Student: The target is a putative Zn-ribbon and HTH transcriptional regulator from Clostridiaceae.

Target sequence: MYCYTMAYSLQCVLRELLMWTDISSEHPIFVKTVAKLSKKDLPKSIVEELKKLNKSFEELNMNAKEQLTNAQNSVAQPTMCGYMNQAKMLLNEFGRLNRIWIGLIKEIMKYGKDDKVWQTLLSHIEEEQIYMDRLFHTLYMQI

Starting minibinder: DDKVEKLLEKLADFLTEEDRQFFKESSKALDEDGIVDLEATRAFVQGWKKKTREFMKELQKFLDE

All structures and outcomes here come from computation, not experiment.

Is F to M at position 23 of the binder a gain-of-affinity mutation?

Tutor: No, predicted affinity falls. In helix 1, methionine lies against the target's E127, E128 and Y131, as phenylalanine does, but perhaps fills the space less well. Binder T16 also loses a backbone hydrogen bond to target H124.

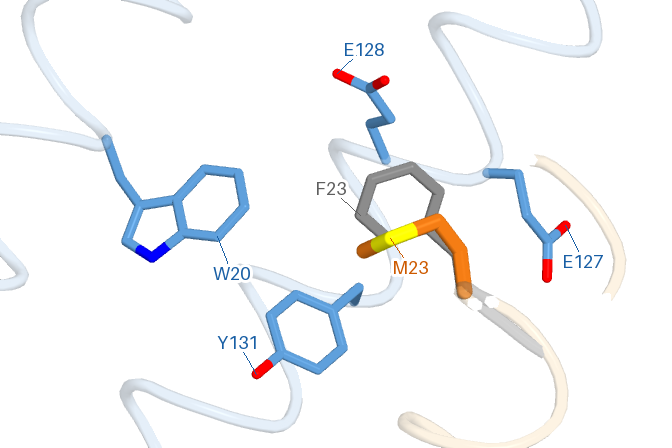
F to M at position 23 near target E127, E128 and Y131, with the old side chain gray, the new one orange and target residues blue. Only one of the repeated predictions is pictured each time, with dashes for its possible hydrogen bonds; the text counts only contacts that most of the models share.

Student: Do S to M at position 27 and R to V at position 42 sacrifice binding strength?

Tutor: Yes, predicted strength drops sharply, and the variant has no reliable placement. Binder S27 only grazes the target, but R42, in helix 2, forms a salt bridge with target E16 and a hydrogen bond to the backbone of R15. Valine's side chain can do neither, a plausible cause, though either mutation could be responsible.

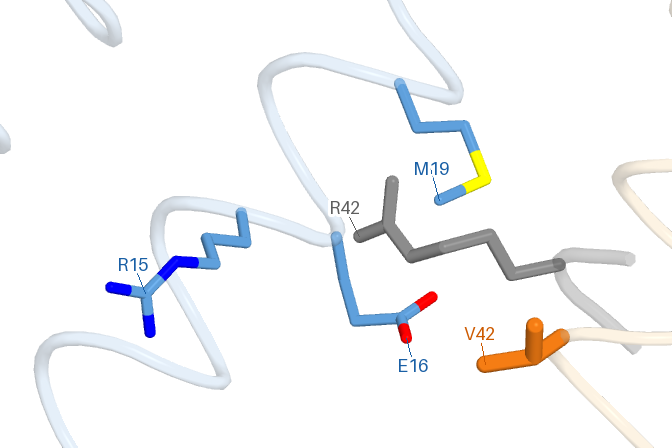
R to V at position 42, with target R15, E16 and M19.

Student: Are I to E at position 35 and W to E at position 48 favourable?

Tutor: Yes, the pair is predicted to be favourable and becomes the incumbent. Both sit in helix 2. Binder W48 rests against target E128, whereas I35 and the two new glutamates make no consistent contact, so the contacts leave the gain unexplained.

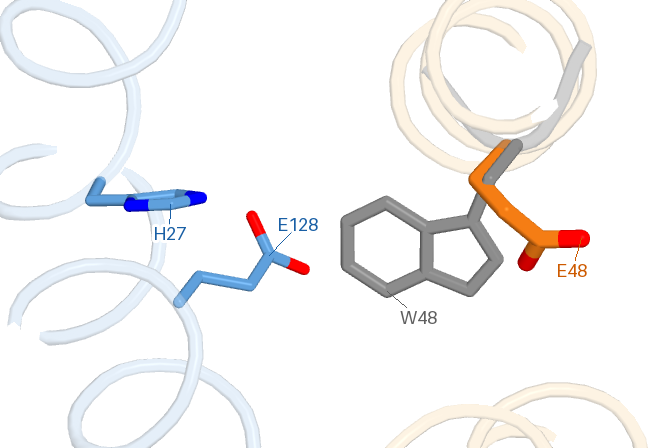
W to E at position 48, with target H27 and E128.

Student: Does L to R at position 38 raise affinity?

Tutor: No, modelled affinity is much lower. This helix 2 leucine lies against target E16, but arginine touches M1 instead of pairing with that acid. Several helix 1 contacts also vanish, suggesting a disturbance beyond the mutated site.

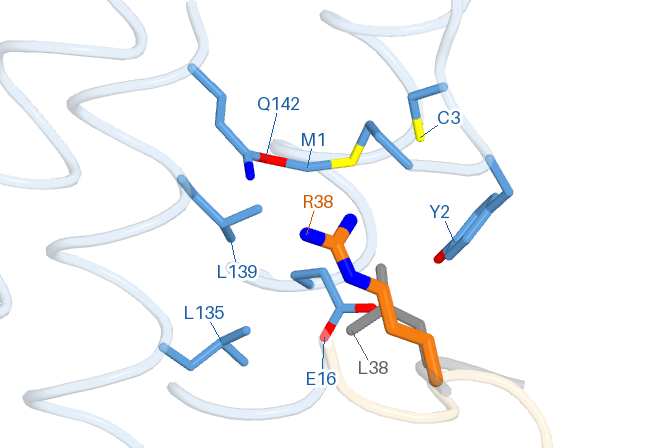
L to R at position 38, with target M1, E16 and L135.

Student: Do R to K at position 20 and K to Q at position 49 cost strength?

Tutor: No, predicted strength is about the same, and the incumbent stays. Binder position 20 lets go of target S123 and H124. Position 49 keeps target I23 and trades its salt bridge with E26 for a hydrogen bond, so a charge there seems dispensable.

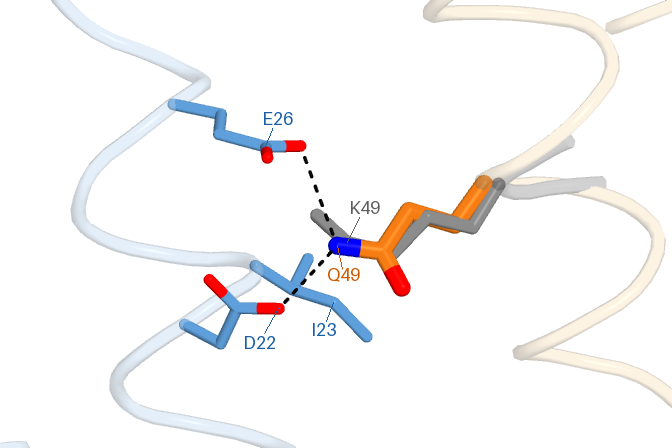
K to Q at position 49, with target D22, I23 and E26.

Student: Is F to R at position 23 a favourable change?

Tutor: Yes, it is favourable in the predictions and is carried forward. The ring's packing against target W20, E127, E128 and Y131 gives way to a salt bridge with E127. Charge pairing probably offers something beside these acids that neither phenylalanine nor methionine can.

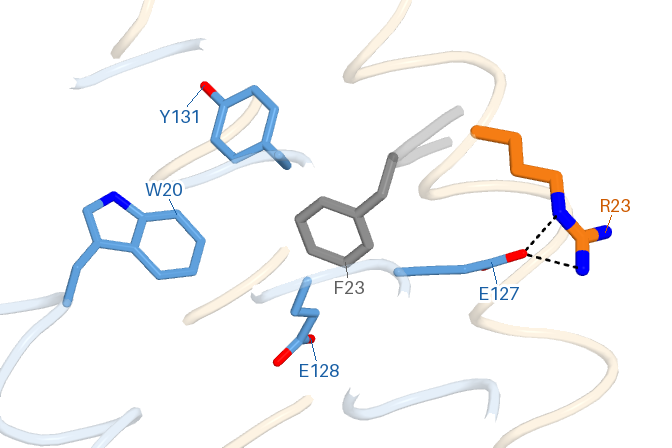
F to R at position 23, with target W20, E127, E128 and Y131.

Student: Is affinity gained with F to R at position 22, E to F at position 39, R to H at position 42 and M to W at position 56?

Tutor: No, computed affinity falls steeply, and the binder shifts. Its R22 pairs with target E127 but gives up packing on E128 and Y131. Positions 39 and 42 lose their salt bridges to target R15 and E16 respectively, while W56 keeps target F30 and swaps V34 for I29. The blame cannot be apportioned.

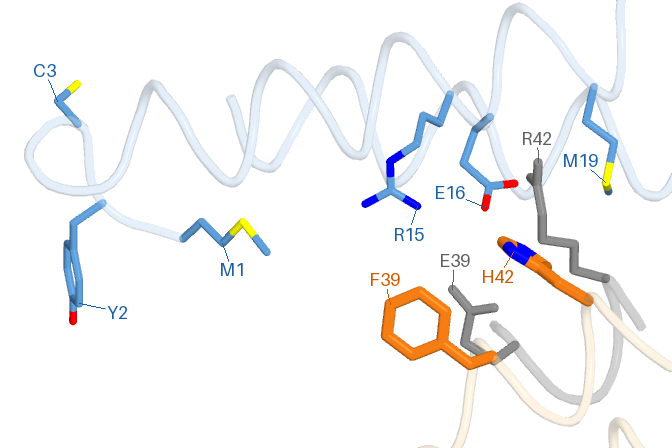
R to H at position 42 and E to F at position 39, with target R15, E16 and M19.

Student: Is strength sacrificed by E to G at position 9, R to E at position 23, S to D at position 26 and L to I at position 59?

Tutor: Yes, the predicted loss is large. Binder E23 puts a negative charge beside target E127, replacing a salt bridge with likely repulsion. Glycine may also loosen helix 1, while D26 and I59 still reach target Y131 and L37 respectively. The charge reversal is a suspect, but it is not isolated.

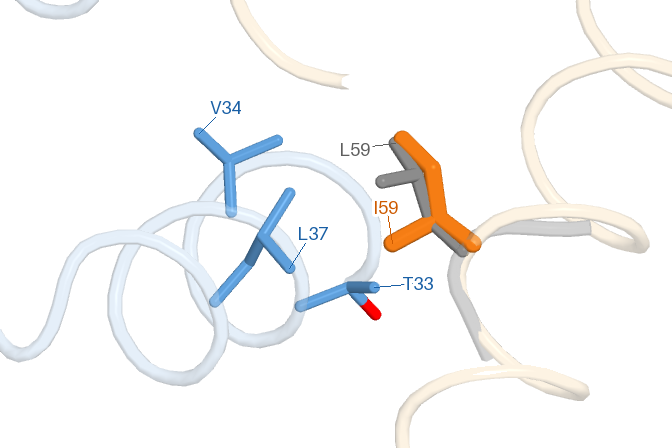
L to I at position 59, with target T33, V34 and L37.

Student: Is it favourable to combine L to F at position 30, L to R at position 38, T to V at position 41 and K to H at position 49?

Tutor: Yes, the predictions favour this variant, and it becomes the incumbent. In the binder's loop, the larger F30 keeps target Y131, R134 and L135 and adds T138, while V41 stays on Y131. Binder H49 gives up a salt bridge to target E128, but lies against I23 and F30 and hydrogen-bonds to E26. Binder R38 only brushes the target. It hurt on its own earlier, so it may just be tolerated in this company.

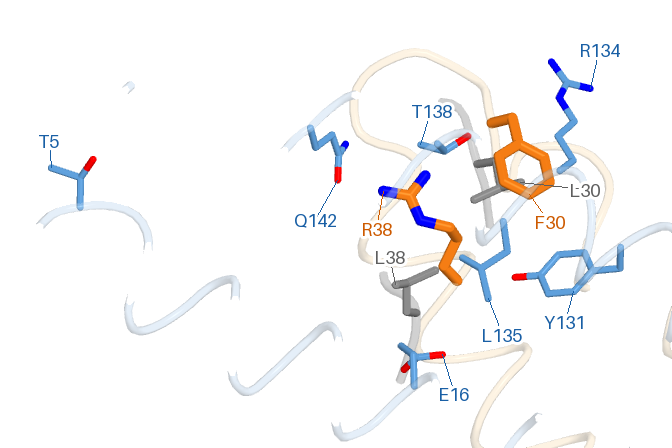
L to F at position 30 and L to R at position 38, with target E16, Y131, R134, L135 and T138.

Student: Does Q to M at position 46 improve affinity?

Tutor: No, predicted affinity is essentially unchanged. Both side chains reach from helix 2 to target M19, and the more hydrophobic one adds no new partner.

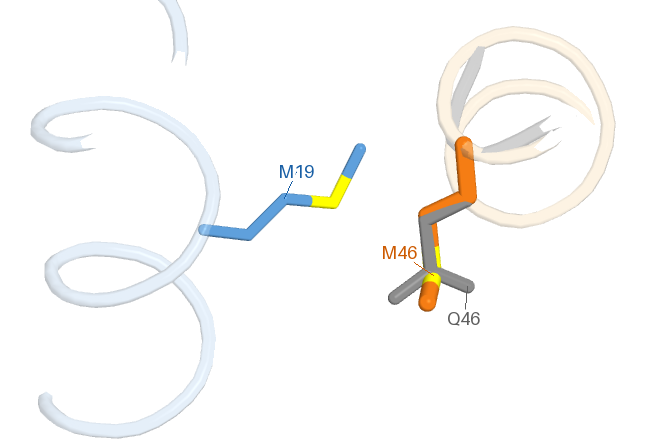
Q to M at position 46, with target M19.

Student: Does A to L at position 29 give up strength?

Tutor: Yes, a great deal, according to the prediction. Both residues touch target Y131, but the neighbouring binder F30 loses target T138. The extra bulk may push the loop out of place.

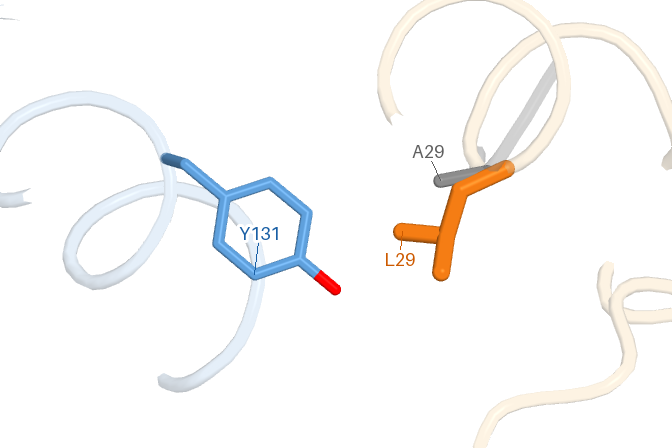
A to L at position 29, with target Y131.

Student: Is L to D at position 15 favourable?

Tutor: No, it is predicted to be strongly unfavourable. This helix 1 leucine nestles against target L121 and H124, which aspartate hardly reaches. A short, charged side chain probably suits this greasy spot poorly, and some distant contacts disappear too.

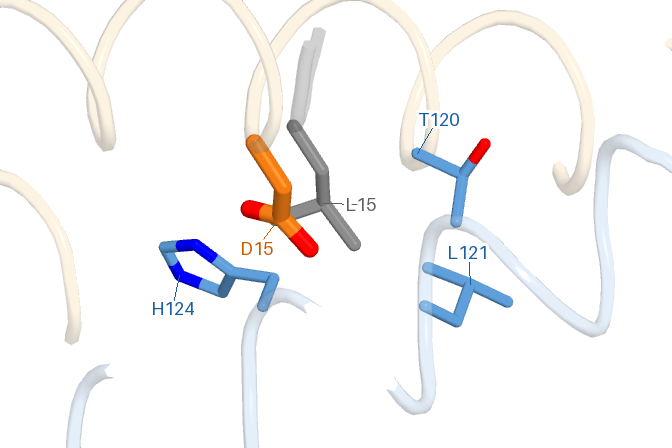
L to D at position 15, with target T120, L121 and H124.

Student: Do D to S at position 19 and T to V at position 52 bring a gain in affinity?

Tutor: No, modelled affinity is about level. Serine keeps the binder's hydrogen bond to target H124, losing some packing there but removing a negative charge near E127. Valine, shaped like threonine, still meets target F30.

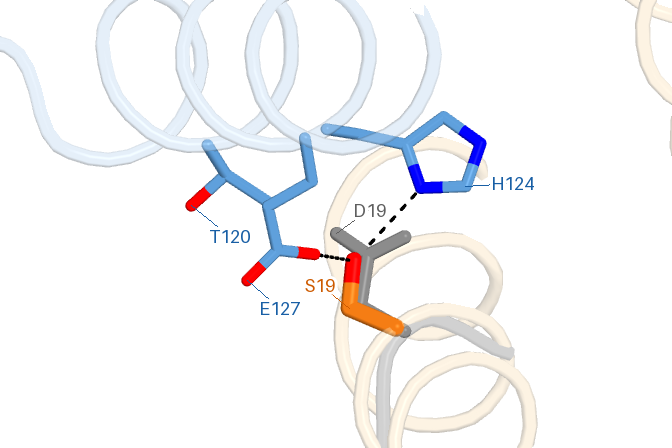
D to S at position 19, with target T120, H124 and E127.

Student: Does L to F at position 59 sacrifice strength?

Tutor: No, expected strength is preserved, and the incumbent stays. Late in helix 2, the ring keeps target L37 and adds V34, while binder Q60 loses its hydrogen bond to target T33. These effects may cancel.

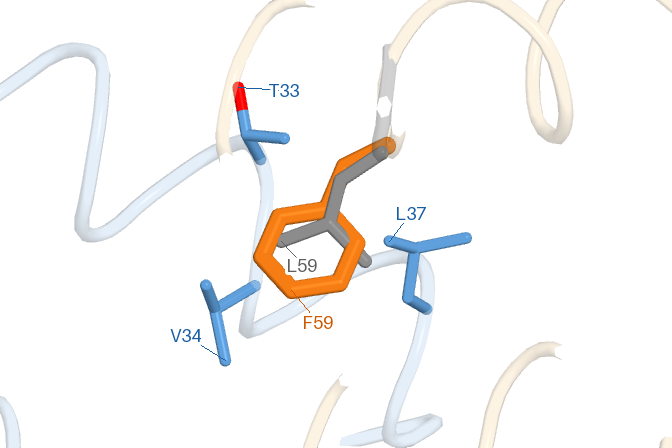
L to F at position 59, with target T33, V34 and L37.

Student: Are L to M at position 15, R to H at position 38, R to M at position 53 and Q to L at position 60 favourable together?

Tutor: No, the predicted effect is unfavourable. Binder M15 adds contact with target F30, and H38 hydrogen-bonds to target Y131. However, position 53 loses salt bridges to target D22 and E26, and position 60 its hydrogen bond to T33. Those losses may outweigh the gains.

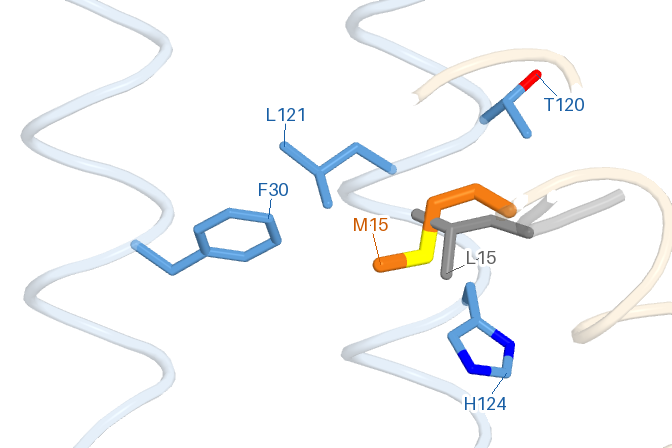
L to M at position 15, with target F30, L121 and H124.

Student: Does D to S at position 19 alone increase affinity?

Tutor: No, predicted affinity again holds about steady. The hydrogen bond to target H124 survives, and removing the charge near E127 brings no net benefit.

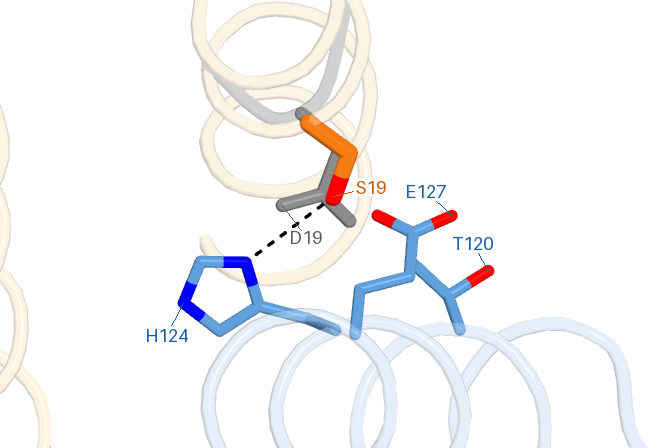
D to S at position 19, with target T120, H124 and E127.

Student: Which design is best overall?

Tutor: The incumbent, which carries R23, F30, E35, R38, V41, E48 and H49. It is predicted to bind far better than the start, with a confidently modelled interface.

Final sequence: DDKVEKLLEKLADFLTEEDRQFRKESSKAFDEDGEVDREAVRAFVQGEHKKTREFMKELQKFLDE

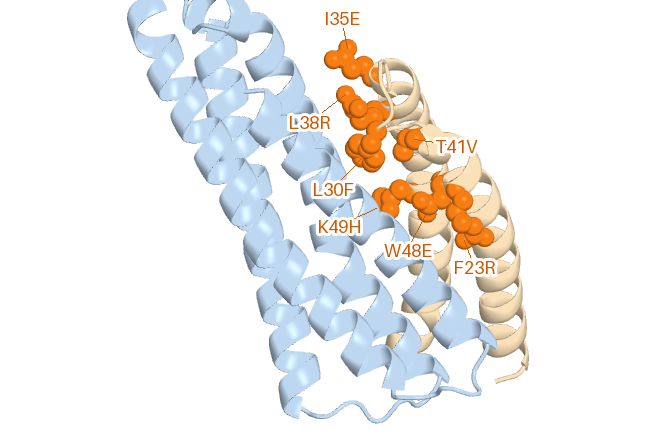
The final complex, target pale blue and binder pale orange, with side chains that differ from the start as orange spheres.

Student: What does this target want from a binder?

Tutor: The predictions favour hydrophobic packing combined with well-placed charges. Binder L8 and L15 cover target V34, V117 and L121, while M56, L59 and L63 line the helix bearing target F30 and L37. Binder F22, a small A29 and a large hydrophobic residue at position 30 surround target Y131.

The best-supported gain is arginine at binder position 23, facing target E127. R42 opposite target E16 and R53 opposite D22 and E26 also look worth keeping, though both are replaced only alongside other mutations. Binder positions 19, 46, 52 and 59 tolerate the modest swaps tried.

The predictions argue against aspartate at binder position 15, bulk at 29, arginine at 38 as a lone mutation and, less certainly, an acid at 23.